# Side-chain swaps in a minibinder against acyl-coenzyme A thioesterase 13

The target was acyl-coenzyme A thioesterase 13 from *Clytia hemisphaerica*.

Target sequence: MASKNLIKLMRQGMSVLSNTNRMDRLAKNLEVIKASDTGKCTFQFKVEEEHLNGLGTLHGGYTAYILDYSTTGALMVMEGNRSGVSVDMSLSYMSAAKVGDIVTIETECKKKGRNIAFMEAEFKKDDKLLVTGKHTKFIG

Starting binder sequence: SRRARVRRLARELEEIKRKYGARMDPHDKELIEVAFEALEEEPDPKTADFVEFMLRVLERKFA

Backbone model:
């Protein structure tokens, strides 16, 4: 279980990081709901127009960015400050989301060794699974 | 030692606040407050690591 101070720092750190012209501005609406030092974390965002592809559904590239961001955040809660370097990311897109939808991301650390972490996440709208993702990170 | 690390981090937070305070937005100011609160309660190593990480983020933002 992550300490209350670490969770508060995580929330406020995300606020500072996303108030930027860098790519992390894409996470400005991402909120941490729960955090655990086992890597099980819950994040959430509301789909807005800026998150859409040309056909009006949640952009697959945005969900890939959120997979990267959320699983990296979960890893940092586990490690303190090691964000790691991405080795591999894979996503399976099962259902679309539209403007106004609230998307919940549930992360999990499936295995963590000394040098490699295997992170996963599920993106859901209510009970409906939208996307599953895997993110392998080098942490050595 | 843990206490030496806490004192160093607190000094670095004070220095950033002194040097860049006039340029800080409300998000930055709140982060500084939360970080000081975390240091006052003798943080666990992970919390101290995260304070140090956020110090680097702030330094990069204003440098």
């Amino acid at each position: 279980m992550a300490s209350k101070n670490l969770i508060k720092l995580m929330r406020q750190g995300m606020s500072v990081l996303s108030n930027t012209n860098r790519m992390d501005r894409l996470a400005k609406n991402l909120e941490v709901i729960k955090a655990s030092d086992t890597g099980k974390c819950t994040f959430q965002f509301k789909v807005e127009e800026e998150h859409l592809n040309g056909l009006g559904t949640l952009h697959g590239g945005y969900t890939a960015y959120i997979l990267d961001y959320s699983t990296t955040g979960a890893l940092m809660v586990m490690e303190g400050n090691r964000s790691g370097v991405s080795v591999d990311m894979s996503l399976s897109y099962m259902s679309a989301a539209k403007v106004g939808d609230i998307v919940t991301i549930e992360t999990e650390c499936k295995k963590k060794g000394r040098n490699i972490a295997f992170m996963e996440a599920e993106f859901k709208k209510d009970d409906k699974l939208l996307v599953t993702g895997k993110h392998t990170k080098f942490i050595g | 030692s843990r206490r030496a690390r806490v004192r160093r981090l607190a000094r670095e937070l004070e220095e950033i606040k002194r040097k860049y305070g006039a340029r800080m937005d409300p998000h930055d100011k709140e982060l500084i407050e939360v970080a000081f609160e975390a240091l006052e309660e003798e943080p666990d190593p992970k919390t101290a690591d995260f304070v140090e990480f956020m110090l680097r983020v702030l330094e990069r933002k204003f440098a």

Nothing here was measured: every structure and outcome was a computed prediction.

## 1. K46Y

Binder K46, in helix 3, formed a salt bridge with target D37 and a hydrogen bond to the backbone of target M78. Introduced into this binder, K46Y was a large setback for predicted binding. Tyrosine rested against M78 but kept neither polar interaction, suggesting that this site needed lysine's charged tip.

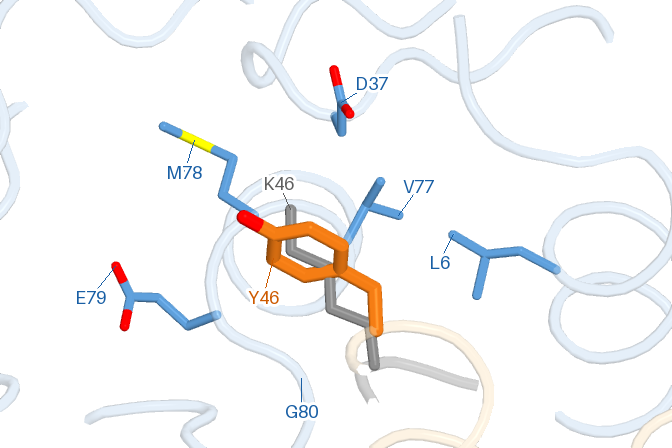
K46Y, with the old side chain in gray, the new in orange, and target residues including D37 and M78 in blue. In every panel, a dashed line is a polar contact in that particular model; the text goes by what most predictions agree on, which may be fewer bonds.

## 2. H27S

Binder H27, in helix 2, made a backbone hydrogen bond to target Q12, hydrogen-bonded to target S15 and touched target V16 and N19. For the H27S mutant, binding was expected to be weaker than the starting design's. Only the backbone bond survived, probably because serine was too short to reach across the interface.

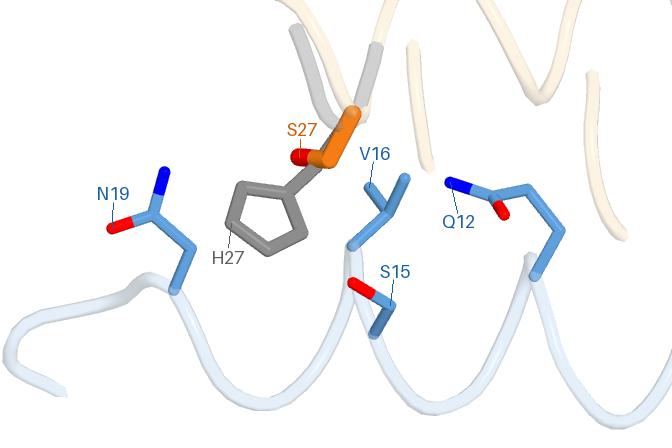
H27S beside target Q12, S15, V16 and N19.

## 3. F50Y

Binder F50, in helix 3, lay against target L6 and M76. With F50Y, the binder was predicted to outperform the starting design, and the swap was carried forward.

Tyrosine contacted target L6, L9 and M10. Elsewhere, binder M54 gained target V16, while binder A38 and D49 lost target N5 and N81, respectively. The new hydroxyl had no evident hydrogen-bond partner, so the benefit may have come from a better-seated ring.

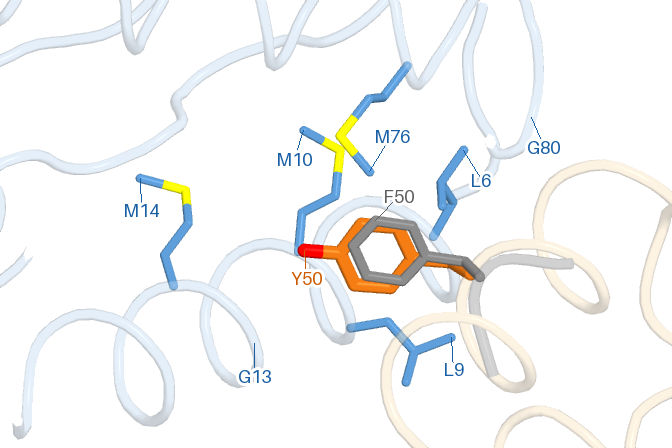
F50Y among target L6, L9, M10 and M76.

## 4. F53Q

Binder F53, in helix 3, leaned on target M76. Carrying F53Q, the binder was modelled to bind less readily than the best design so far. Glutamine still touched M76, and binder A38 regained target N5, but binder M54 lost target V16. A polar amide was probably a poorer partner for methionine than an aromatic ring.

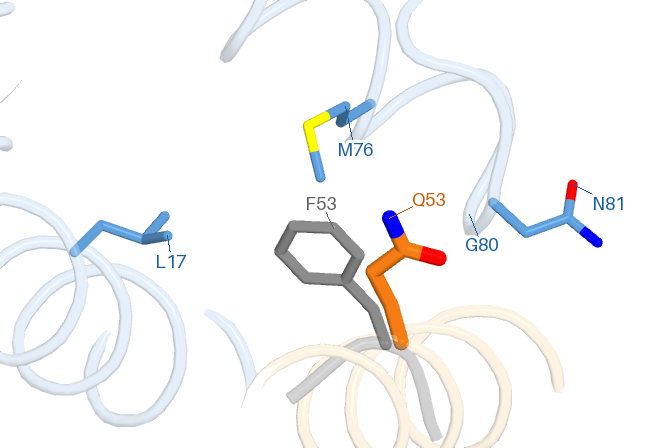
F53Q near target L17, M76, G80 and N81.

## 5. V34E

Binder V34, in helix 2, sat against target K8 and L9. The predicted effect of V34E on binding was strongly detrimental. Glutamate formed a salt bridge with K8 but left L9, as did binder A38 and V51. The new charge pair apparently could not repay the disruption of a hydrophobic cluster.

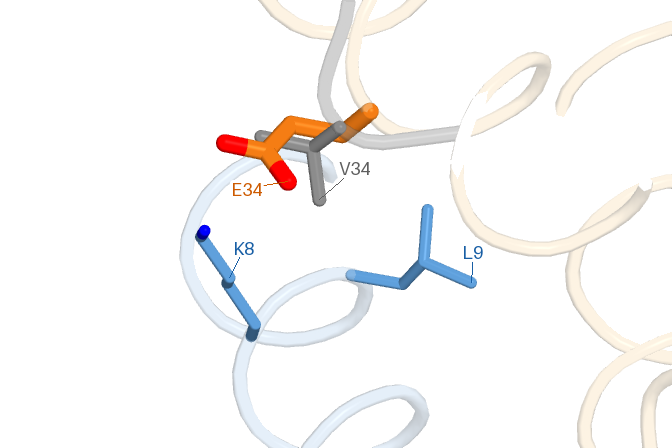
V34E beside target K8 and L9.

## 6. V34Q

Glutamine next replaced the same binder valine, the neighbor of target K8 and L9. In this binder, V34Q was a setback for predicted binding. Glutamine touched target K8 and Q12, but L9 again lost binder positions 34, 38 and 51. Both polar swaps thus disturbed the same cluster, and glutamine perhaps cost less because it was uncharged.

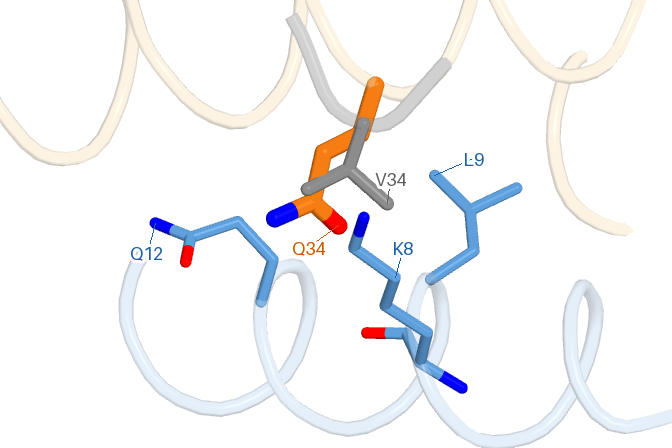
V34Q beside target K8, L9 and Q12.

## 7. V51Y

Binder V51, in helix 3, also touched target L9. The V51Y mutant was expected to bind far more weakly than the best design so far.

Tyrosine kept L9 and hydrogen-bonded to target Q12, but the binder shifted. New contacts appeared, including a hydrogen bond from binder D28 to target N19, while binder H27 lost target Q12 and V16, and binder E30 lost Q12. The ring was probably too bulky for the original arrangement.

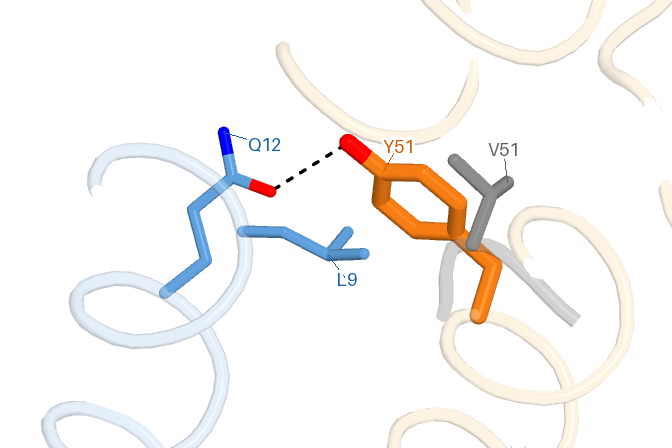
V51Y with target L9 and Q12.

## 8. Y50V

Binder Y50 spanned target L6, L9 and M10. With Y50V, the binder was predicted to underperform the best design so far. Valine held L6 and L9 but missed M10, and binder M54 lost target V16. Hydrophobic character alone seemed insufficient without the ring's reach.

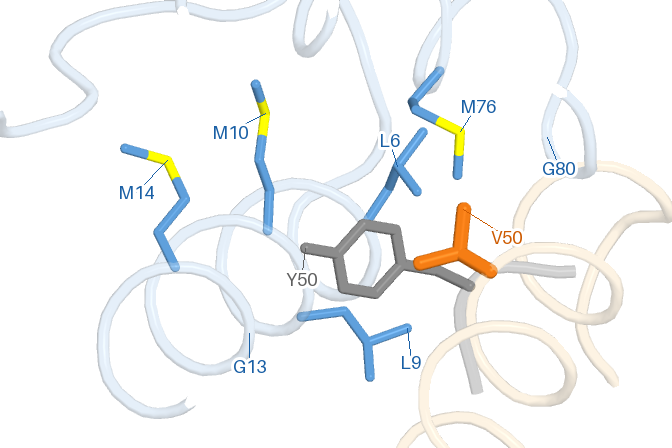
Y50V among target L6, L9, M10 and M76.

## 9. D49S

Binder D49, in helix 3, touched G80 in a target loop. Carrying D49S, the binder was modelled to bind much as before, and the swap was not kept. Serine contacted target G80 and N81, suggesting that this spot did not require a negative charge.

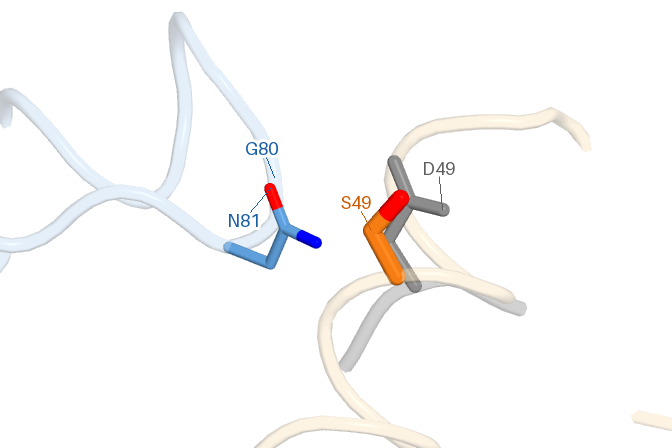
D49S beside target G80 and N81.

## 10. R56M

Binder R56, in helix 3, had no consistent partner on the target. The computed effect of R56M on binding was roughly neutral, so arginine stayed. Methionine found no lasting partner either, which likely explained the indifference, although binder F53 picked up target L17.

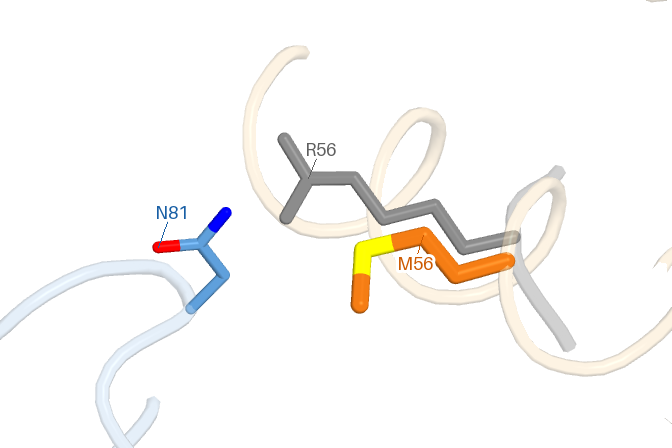
R56M with target N81.

## 11. L58A

Binder L58, in helix 3, only grazed target V16. Introduced into this binder, L58A was a major setback for predicted binding. Alanine made no stable contact, but so small a loss did not explain the result. Leucine may instead have braced the binder's own helices.

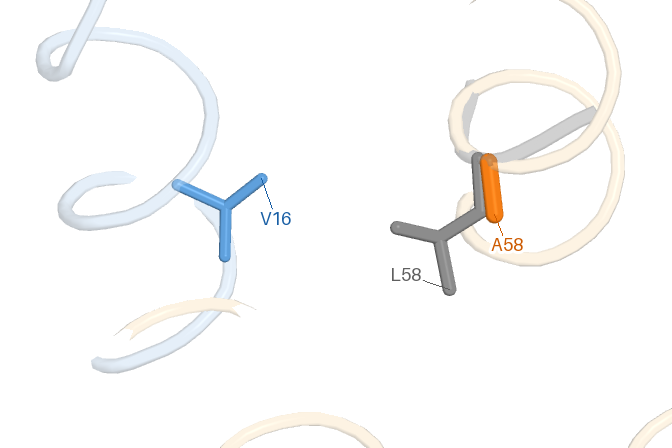
L58A near target V16.

## 12. H27K

Lysine replaced binder H27, which contacted target Q12, S15, V16 and N19. For the H27K mutant, expected binding was about on par with the best design so far, and histidine stayed.

Lysine kept the backbone bond to Q12 and the contact with N19, while binder F53 gained target L17. Set beside H27S, this suggested that reaching N19 mattered more than bonding to S15.

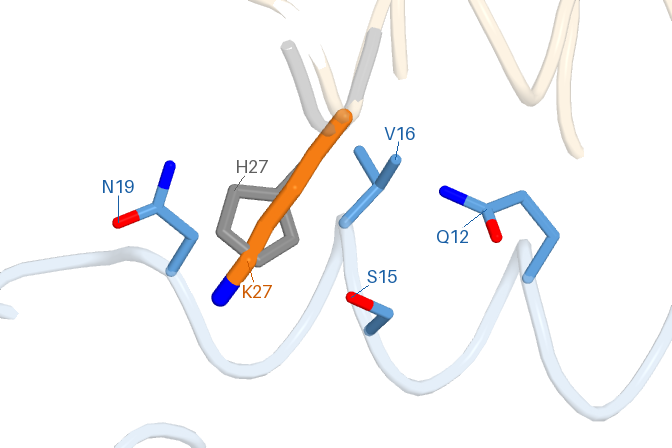
H27K beside target Q12, S15, V16 and N19.

## 13. Y50S

Serine replaced binder Y50, whose ring covered target L6, L9 and M10. With Y50S, the binder was predicted to fall far short of the best design so far.

Serine touched only L9. Binder H27, D49 and M54 also lost contacts, though binder K61 gained a hydrogen bond to the backbone of target N19. Valine had sacrificed size, whereas serine sacrificed nonpolar surface too, plausibly explaining the larger penalty.

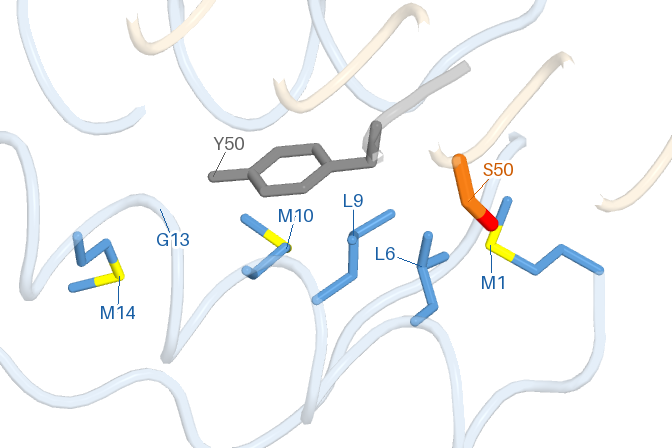
Y50S among target L6, L9 and M10.

## 14. T47Y

Binder T47, in helix 3, hydrogen-bonded to target S3. Carrying T47Y, the binder was modelled to bind less readily than the best design so far.

Tyrosine kept that bond and added target N5 and L6. However, binder Y50 traded L6 for target G13, M76 and V77, while binder A38 lost target L9 and binder D49 lost target G80. The large ring may have crowded its neighbors.

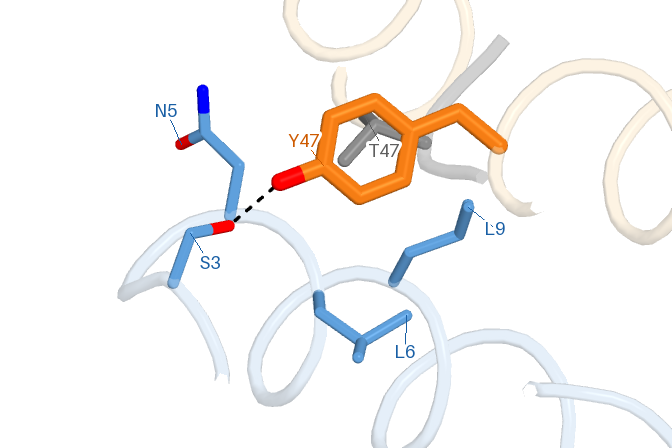
T47Y with target S3, N5, L6 and L9.

## 15. E37S

Binder E37, in helix 2, formed a salt bridge with target K8. The predicted effect of E37S on binding was about neutral, and glutamate was retained. Serine lost the bridge, while binder D44 gained a hydrogen bond to target S3. That bond may have compensated, or the bridge was worth little, as is common where water competes for charges.

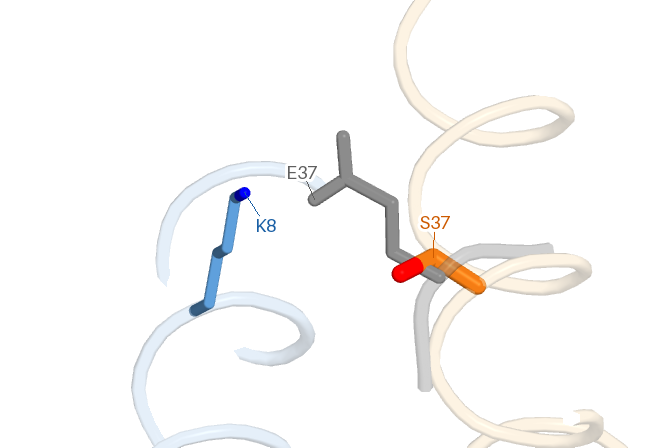
E37S beside target K8.

## 16. K17R

Binder K17, in helix 1, made no persistent contact with the target. In this binder, K17R was an essentially neutral change for predicted binding and was not kept. Arginine also stayed clear of the target, though binder R60 neared the like-charged target R22. Preserving a charge away from the interface probably changed little.

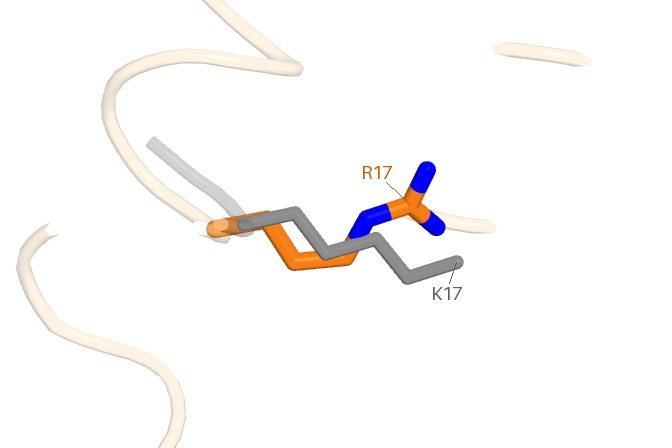
K17R, with no target residue near enough to be drawn.

## 17. T47I

Isoleucine replaced binder T47, the hydrogen-bond partner of target S3. The T47I mutant was expected to bind more strongly than the best design so far, and the swap was carried forward.

Isoleucine nestled against target N5, L6 and L9, while binder E42, in a loop, hydrogen-bonded to target S3 and N5. Binder A38 lost L9 and binder Y50 lost L6, as with T47Y, so those losses did not distinguish the outcomes. A compact, branched hydrophobic side chain probably fitted the target's leucines better than threonine or tyrosine.

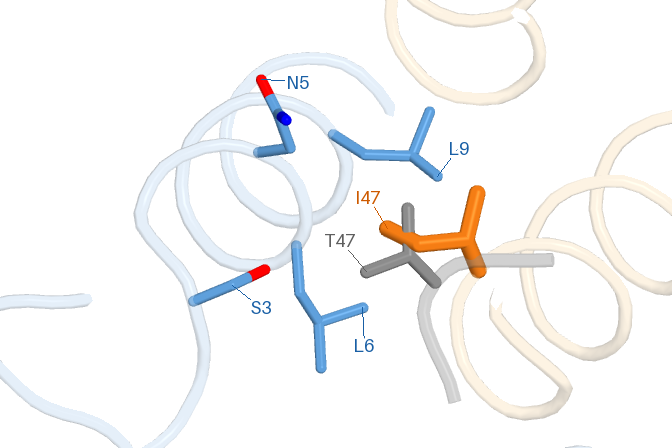
T47I with target S3, N5, L6 and L9.

## 18. R60N

Binder R60, in helix 3, lay close to target R22, another positive charge. With R60N, the binder was predicted to perform much like the best design so far, so arginine stayed. Asparagine had no regular target partner, and binder Y50 gained target V77. Any repulsion between the flexible arginines had probably been mild.

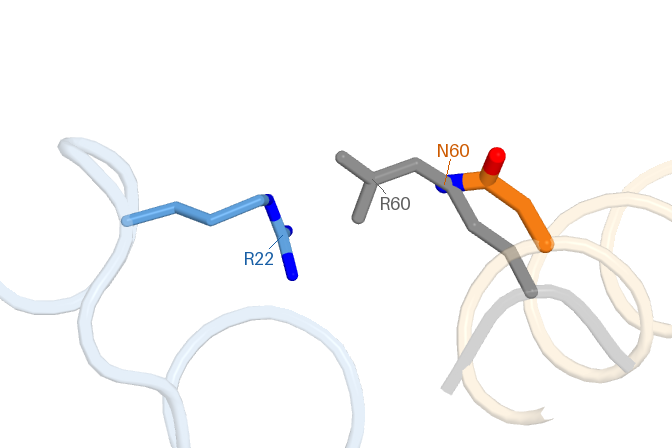
R60N near target R22.

## What the target wanted from a binder

The best design overall was F50Y+T47I, which was predicted to bind far better than the start and had a confidently modelled interface.

Final binder sequence: SRRARVRRLARELEEIKRKYGARMDPHDKELIEVAFEALEEEPDPKIADYVEFMLRVLERKFA

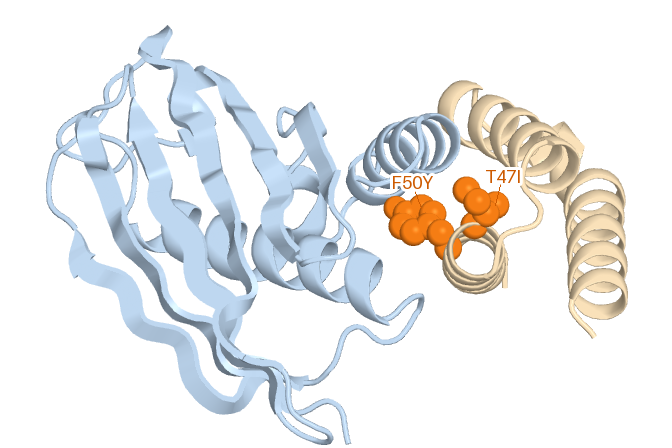
The final complex, with the target in pale blue, the binder in pale orange and the side chains from F50Y+T47I as orange spheres.

The predictions favored hydrophobic packing from binder helices 2 and 3 around target L6, L9 and M10. On the binder, that meant isoleucine at 47, an aromatic ring at 50, preferably tyrosine, and small nonpolar valines at 34 and 51. They also favored keeping binder K46 opposite target D37, binder F53 against target M76, leucine at binder position 58, and a side chain at binder position 27 long enough to reach target N19.

The predictions disfavored polar swaps at binder positions 34 and 53, tyrosine at 46, 47 and 51, and small side chains at 27, 50 and 58. Binder positions 17, 37, 49, 56 and 60 tolerated the swaps tried. A new salt bridge or hydrogen bond brought no predicted gain when it came with a disrupted hydrophobic cluster or a displaced binder.